# Reshaping a minibinder for an Rrf2 family regulator

The target, an Rrf2 family transcriptional regulator from Planctomycetales: MKLSRAALYGLHCLLQLAENDQQGPVPCRALAERGRMPERFLLQVLRTMVNADLLVSTRGVEGGYRLARPAAEITLLDLVEATEGKLTPEPPDVGNLSPAVSAQITAGLAEAVDAQRRCLAGVTMAELLAAEPEQADQHAVAG

The starting 66-residue binder: SAVEDYLDELVRENGLPESLKRDMRITLRRRKRGEADEEDRDIFALFMNNLTGRERRRFMRLFAAA

A model of the two together, with the target as the first chain:
């Protein structure tokens, strides 16, 4: 499985916003500049995440984006499903398979998807932040 | 056009942002002219990834016919 560019940029934004959640909304340009992401595409990614209830947007000169929920409640599954679509089993798109064969394949895919969903749902933005080295490098020893 | 009407329907039905309709129209025109850049390809992928397999196939048929 590969994460799309939308998922990777969305993840970067979620981590930026989780890191600074107390500082109010962050505009798209600021997120794009910090992450070195193209602003036009990032705007569509951010709006997609608003529609998926991962972010809220605020209008005005001091507007921007912030997390819709605490970082501990936003999972990697939420991000993947917002940017790459729902992880669901789909029947084979090859015509002429019997209903019985198609049902067995779909059942196997459903088990695989359930396992994938559980793994991704177990990873939160808060956990990913805790894995980051301390960014306020007031104690920078190695440089 | 039929592809643009279906595009609008898909954005609505899948809860995608309204601004994506305009970006997709631009992206589709550039794609037809062989002028799509990396951002256009990324916008196209974002839209397509949020469709079902059936929706994706129908969209591509309409786009190829346009």
């Amino acid at each position: 499985m590969k994460l799309s560019r939308a998922a990777l940029y969305g993840l970067h934004c979620l981590l930026q916003l989780a890191e600074n959640d107390q500082q109010g909304p962050v505009p798209c340009r600021a997120l794009a500049e910090r992450g070195r992401m193209p602003e036009r595409f990032l705007l569509q990614v951010l709006r997609t995440m608003v529609n998926a209830d991962l972010l809220v947007s605020t209008r005005g000169v001091e507007g921007g984006y912030r997390l819709a929920r605490p970082a501990a409640e936003i999972t990697l599954l939420d991000l993947v499903e917002a940017t790459e679509g729902k992880l669901t089993p789909e029947p084979p798109d090859v015509g002429n398979l019997s209903p019985a064969v198609s049902a067995q394949i779909t059942a196997g895919l459903a088990e695989a998807v359930d396992a994938q969903r559980r793994c991704l749902a177990g990873v939160t933005m808060a956990e990913l932040l805790a894995a980051e080295p301390e960014q306020a490098d007031q104690h920078a020893v190695a440089g | 056009s039929a592809v643009e009407d279906y595009l609008d329907e898909l954005v609505r039905e899948n809860g995608l942002p309204e601004s994506l309709k305009r970006d997709m129209r631009i992206t589709l025109r550039r794609r037809k002219r062989g002028e799509a850049d990396e951002e256009d390809r990324d916008i196209f992928a974002l839209f397509m990834n949020n469709l079902t397999g059936r929706e994706r196939r129908r969209f591509m048929r309409l786009f190829a016919a346009a």

The site centers on a target helix carrying Arg40, Phe41, Gln44 and Arg47, with Arg5 and the stretch from Ala82 to Gly85 nearby. The binder meets it mainly through helices 2 and 3. All structures and binding effects here are computed, and none has been tested experimentally.

Each mutant is compared with the parent sequence, meaning the best design so far. Changes are always in the binder.

## 1. Positions 23 and 57

With asparagine in place of Asp23 and histidine in place of Arg57, the modelled interaction gets much weaker. In the parent, Asp23 on helix 2 forms a salt bridge with target Arg40 and hydrogen-bonds to Gln44, while Arg57 only grazes target Asp93. Losing the negative charge is a plausible cause, but the mutant has no reliable pose and the changes are not separated.

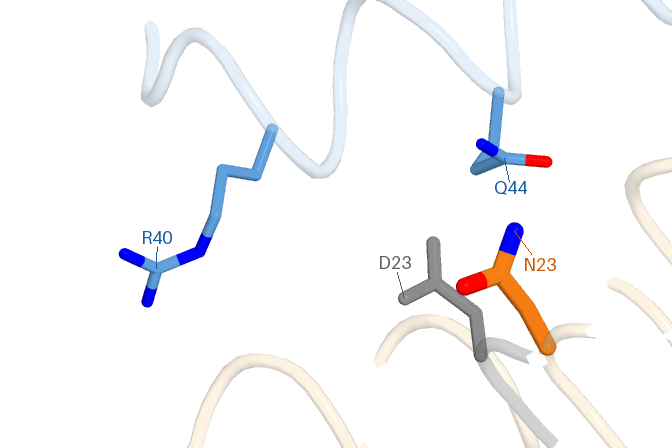
Asparagine replaces Asp23 near target Arg40 and Gln44, with the old side chain gray, the new one orange and the target blue. Here and below, any dashes link polar atoms that lie close in one sampled model; the text follows the consensus of the predictions, so the two can differ.

## 2. Position 50

Histidine in place of Asn50 strengthens the modelled interaction. The asparagine, on helix 3, hardly reaches target residues 82 to 85. Histidine hydrogen-bonds to the backbone of Ala82 and rests against Thr83 and Gly85, so its larger ring seems to close a gap. This mutant becomes the parent sequence.

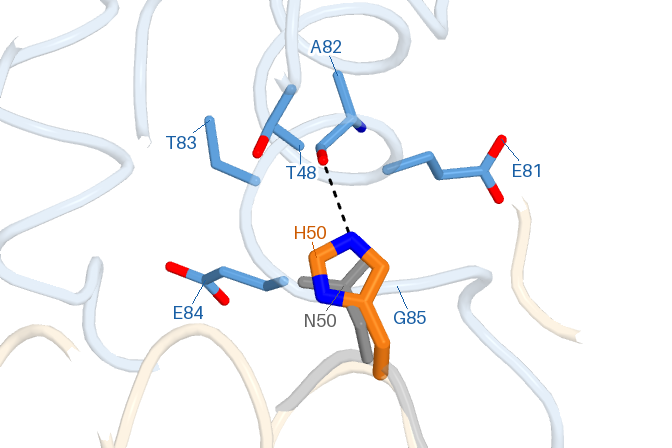
Histidine replaces Asn50 beside target Ala82, Thr83, Glu84 and Gly85.

## 3. Positions 20 and 42

The modelled interaction gets weaker with methionine in place of Leu20 and glutamate in place of Asp42. Glutamate keeps the salt bridge to target Arg5 and the contact with Phe41, whereas methionine largely gives up leucine's packing against Gln44. That loss may matter, though either change could be responsible. Neither is kept.

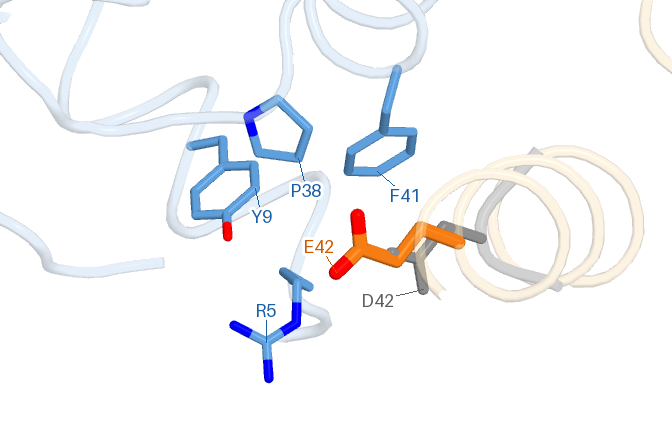
Glutamate replaces Asp42 near target Arg5, Pro38 and Phe41.

## 4. Position 57

Lysine in place of Arg57, on helix 4, leaves the modelled interaction about the same. In this parent the arginine forms a salt bridge with target Asp93, which lysine scarcely reaches. That bridge apparently contributes little, and the parent stands.

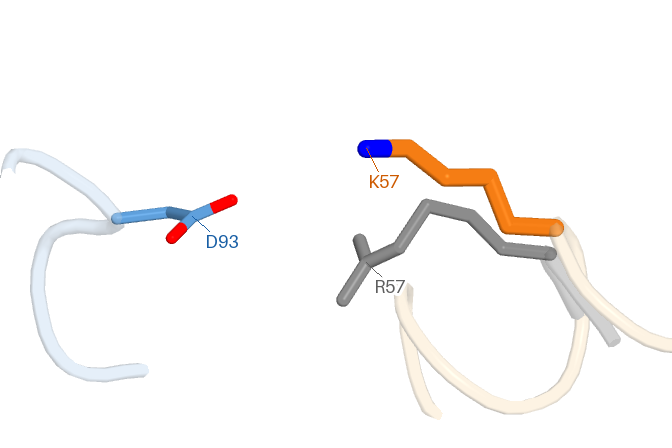
Lysine replaces Arg57 near target Asp93.

## 5. Positions 23 and 46

Given glutamate in place of Asp23 and phenylalanine in place of Leu46, the modelled interaction gets stronger. Glutamate keeps the bridge to target Arg40 and packs against it, though the hydrogen bond to Gln44 goes. Leucine, on helix 3, contacts target Phe41 and Gln44; phenylalanine adds Ala6, Val45, Thr48 and Thr83. The ring probably fills this largely nonpolar hollow better, but the gain belongs to the pair. Both enter the parent sequence.

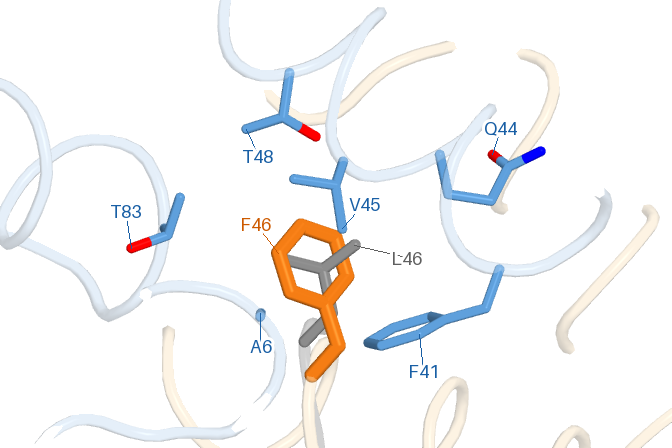
Phenylalanine replaces Leu46 among target Ala6, Phe41, Gln44, Val45, Thr48 and Thr83.

## 6. Positions 23 and 40

Aspartate in place of Glu23, together with serine in place of Asp40, greatly weakens the modelled interaction. Both parent residues form salt bridges with target Arg40. Now aspartate only hydrogen-bonds to Gln44, serine makes no lasting contact, and binder Ile43 also leaves Arg40. Aspartate served at position 23 earlier, so losing both bridges at once is the likelier explanation. The mutant is dropped.

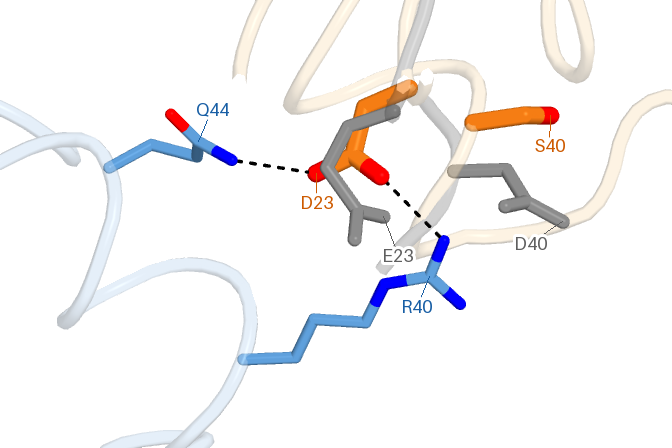
Aspartate replaces Glu23 and serine replaces Asp40, shown with target Arg40 and Gln44.

## 7. Position 27

The modelled interaction is essentially unchanged by valine in place of Thr27. Valine has a similar shape but no hydroxyl, so the hydrogen bond from this helix 2 position to target Arg40 disappears. With acidic partners still nearby, the arginine may not need it. Threonine stays.

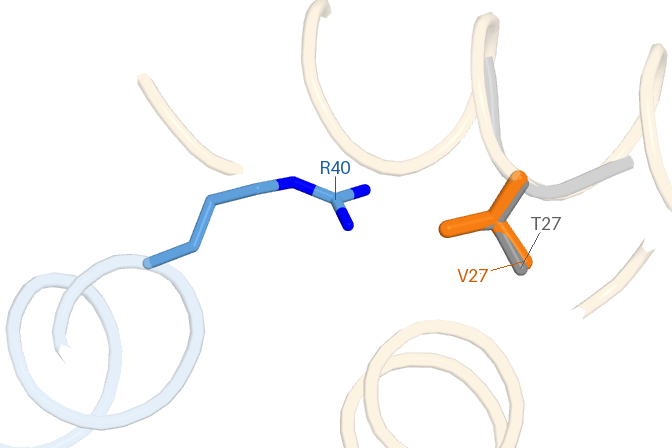
Valine replaces Thr27 near target Arg40.

## 8. Positions 43 and 46

With lysine in place of Ile43 and leucine in place of Phe46, the modelled interaction weakens sharply, and the binder's placement becomes uncertain. Ile43 ordinarily packs against target Arg40 and Phe41. Lysine would put a positive charge beside that arginine, while leucine would shrink the neighboring nonpolar contact. Both could hurt, and neither is kept.

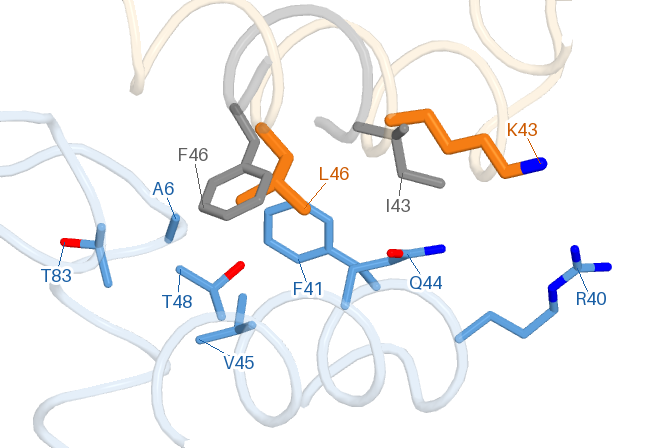
Lysine replaces Ile43 and leucine replaces Phe46, shown with target Arg40, Phe41 and their neighbors.

## 9. Positions 39 and 42

Tyrosine in place of both Glu39 and Asp42 makes the modelled interaction far weaker. In the parent, Glu39 hydrogen-bonds to the backbone of target Arg40 and Phe41, and Asp42 pairs with Arg5. Two bulky rings may crowd this part of helix 3, but without a dependable pose that is conjecture. The parent stands.

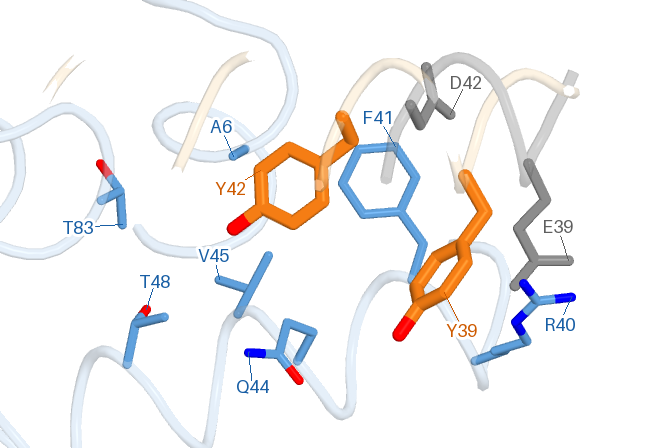
Tyrosines replace Glu39 and Asp42, shown with target residues including Arg40, Phe41 and Gln44.

## 10. Positions 15 and 39

A much weaker modelled interaction follows from threonine in place of Gly15 and leucine in place of Glu39. The loop's backbone hydrogen bond from position 15 to target Asn51 survives. Leucine still packs against target Arg40 and Phe41 but cannot hydrogen-bond to their backbone. A carboxylate suits the exposed amide groups at the start of a helix, so this loss is the main suspect, although threonine could also strain the loop. Both are discarded.

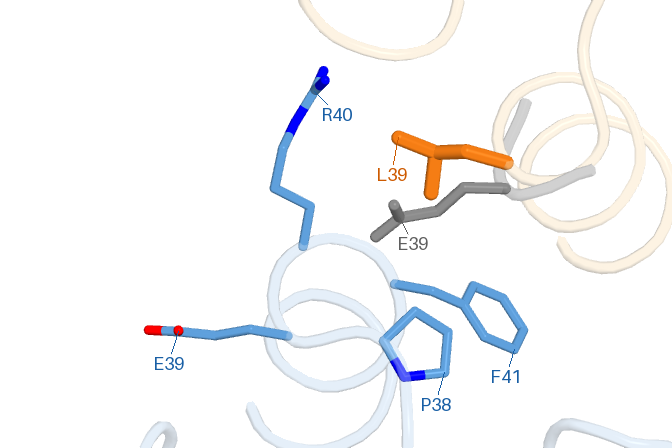
Leucine replaces Glu39 beside target Pro38, Arg40 and Phe41.

## 11. Positions 38 and 40

Tryptophan in place of Glu38 and tyrosine in place of Asp40 leave the modelled interaction far weaker, with no trustworthy pose. The parent's acids pair with target Arg5 and Arg40, respectively. Trading them for large neutral rings plausibly spoils both charge pairing and fit. The mutant is set aside.

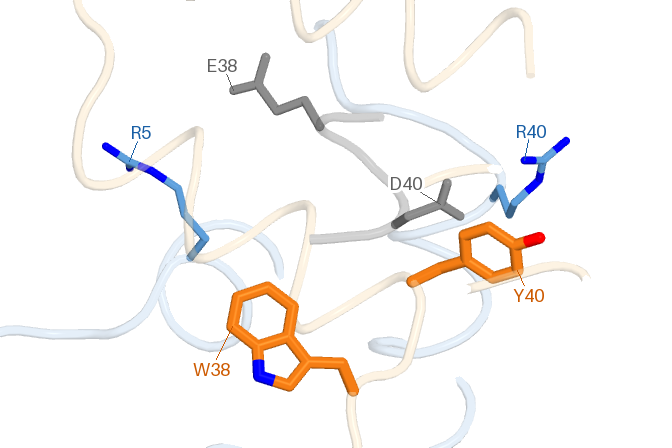
Tryptophan replaces Glu38 and tyrosine replaces Asp40, shown with target Arg5 and Arg40.

## 12. Positions 39 and 52

With glycine in place of Glu39 and isoleucine in place of Thr52, the modelled interaction gets much weaker. Loop position 52 only brushes target Glu90 either way. Glycine loses glutamate's packing and its hydrogen bonds to the target backbone, and binder Ile43 shifts from Arg40 toward Gln44. This again suggests that Glu39 matters, though it is not changed alone. The parent remains.

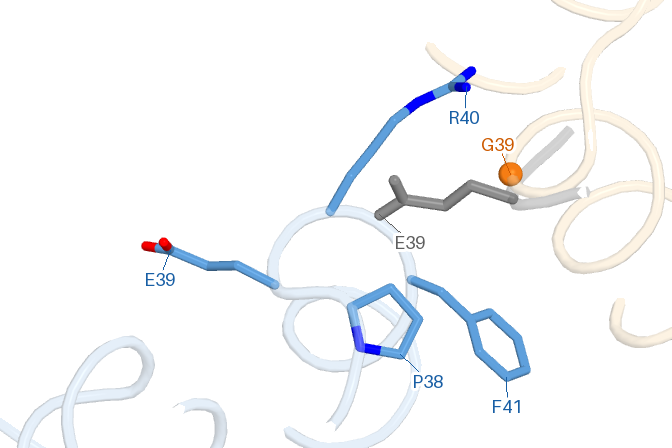
Glycine replaces Glu39 beside target Pro38, Arg40 and Phe41.

## 13. Positions 50 and 56

Phenylalanine in place of His50 and lysine in place of Arg56 make little difference to the modelled interaction. Position 56 has no persistent target contact with either residue. Phenylalanine loses the hydrogen bond to target Ala82 but packs along residues 82 to 85, while binder Asn49 gains a bond to the Thr83 backbone. Ring packing may therefore count for more than histidine's particular bond. Neither change is adopted.

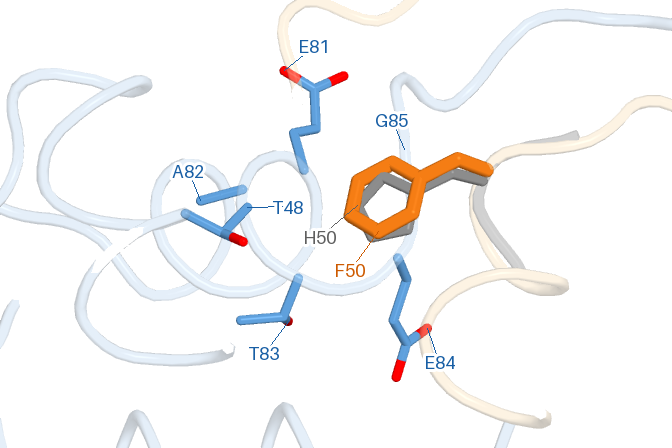
Phenylalanine replaces His50 beside target Ala82, Thr83, Glu84 and Gly85.

## 14. Position 19

Histidine in place of Ser19 weakens the modelled interaction considerably. Serine, on helix 2, hydrogen-bonds to target Gln44 and Arg47. Histidine keeps only the Gln44 bond and adds packing, but binder Gly15 loses its bond to Asn51, and Pro17 leaves Arg47 and Thr48. The ring seems to push the adjacent loop off the target. Serine stays.

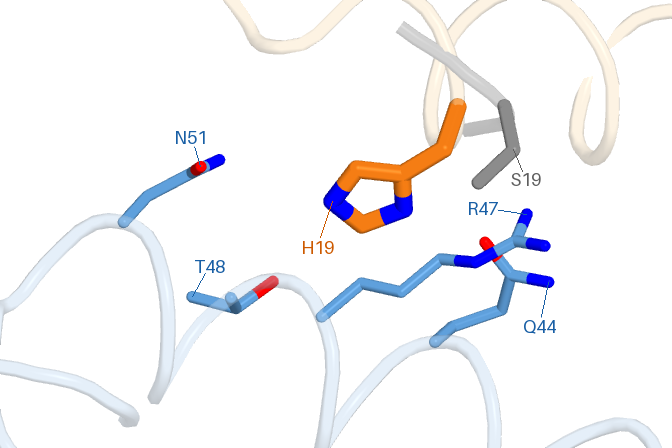
Histidine replaces Ser19 near target Gln44, Arg47, Thr48 and Asn51.

## 15. Positions 28 and 42

The modelled interaction gets stronger with methionine in place of both Leu28 and Asp42. Position 28 makes no consistent target contact before or after. Met42 keeps the packing against target Arg5 and Phe41 and adds Pro38, while the salt bridges to Arg5 from positions 42 and 38 both vanish. A flexible nonpolar chain may suit this patch better than an acid, though an indirect effect of Met28 is possible. Both join the parent sequence.

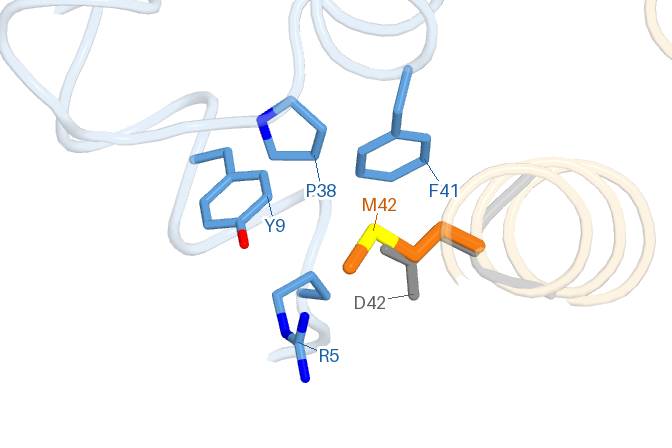
Methionine replaces Asp42 near target Arg5, Pro38 and Phe41.

## 16. Position 66

Serine in place of Ala66 has no appreciable effect on the modelled interaction. This fits a terminal position where neither residue holds on to the target. Alanine is retained.

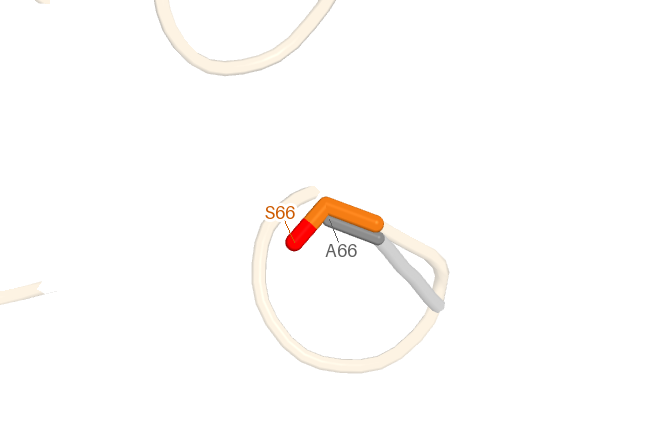
Serine replaces Ala66, with no target residue close enough to be drawn.

## 17. Positions 27 and 37

With valine in place of Thr27 and threonine in place of Asp37, the modelled interaction holds about level. The hydrogen bond from position 27 to target Arg40 again seems dispensable, and loop position 37 only skims that arginine either way. The parent stands.

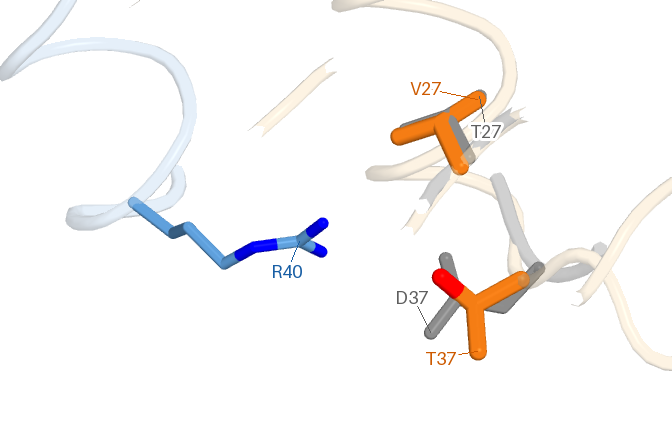
Valine replaces Thr27 and threonine replaces Asp37 near target Arg40.

## The resulting design

The best design overall is mutant 15: SAVEDYLDELVRENGLPESLKREMRITMRRRKRGEADEEDRMIFAFFMNHLTGRERRRFMRLFAAA

It differs from the start by Glu23, Met28, Met42, Phe46 and His50. Its modelled interaction is much stronger, and its interface is predicted with confidence.

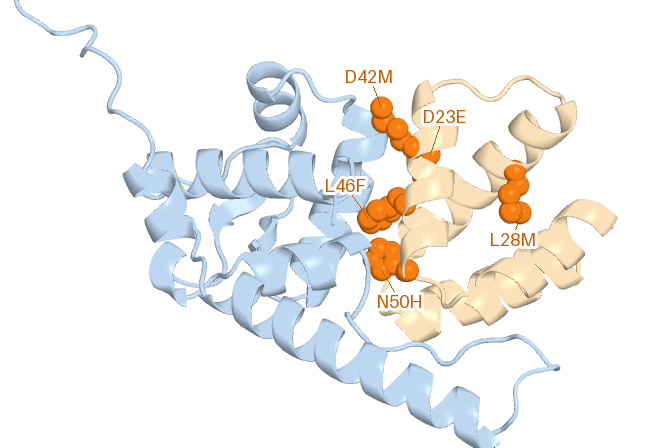
The final complex shows the target in pale blue, the binder in pale orange and the side chains that differ from the start as orange spheres.

## What this target wants

The predictions favor acidic side chains around target Arg40: binder Glu23 and Asp40 for salt bridges, and Glu39 for the exposed backbone. Beside them, they favor nonpolar packing around target Phe41 from Met42, Ile43 and Phe46. Most of this evidence comes from paired changes, so individual contributions remain uncertain.

A ring at binder position 50, histidine or phenylalanine, suits target residues 82 to 85. Position 19 appears to need a small polar side chain, with Leu20 beside it against target Gln44. Binder positions 27, 37, 56 and 66 tolerate the changes tried, as does 57 with lysine.

The models argue against stripping the acids around target Arg40, bringing a positive charge next to it, or adding bulk at binder position 19. Salt bridges to target Arg5 and Asp93 appear expendable.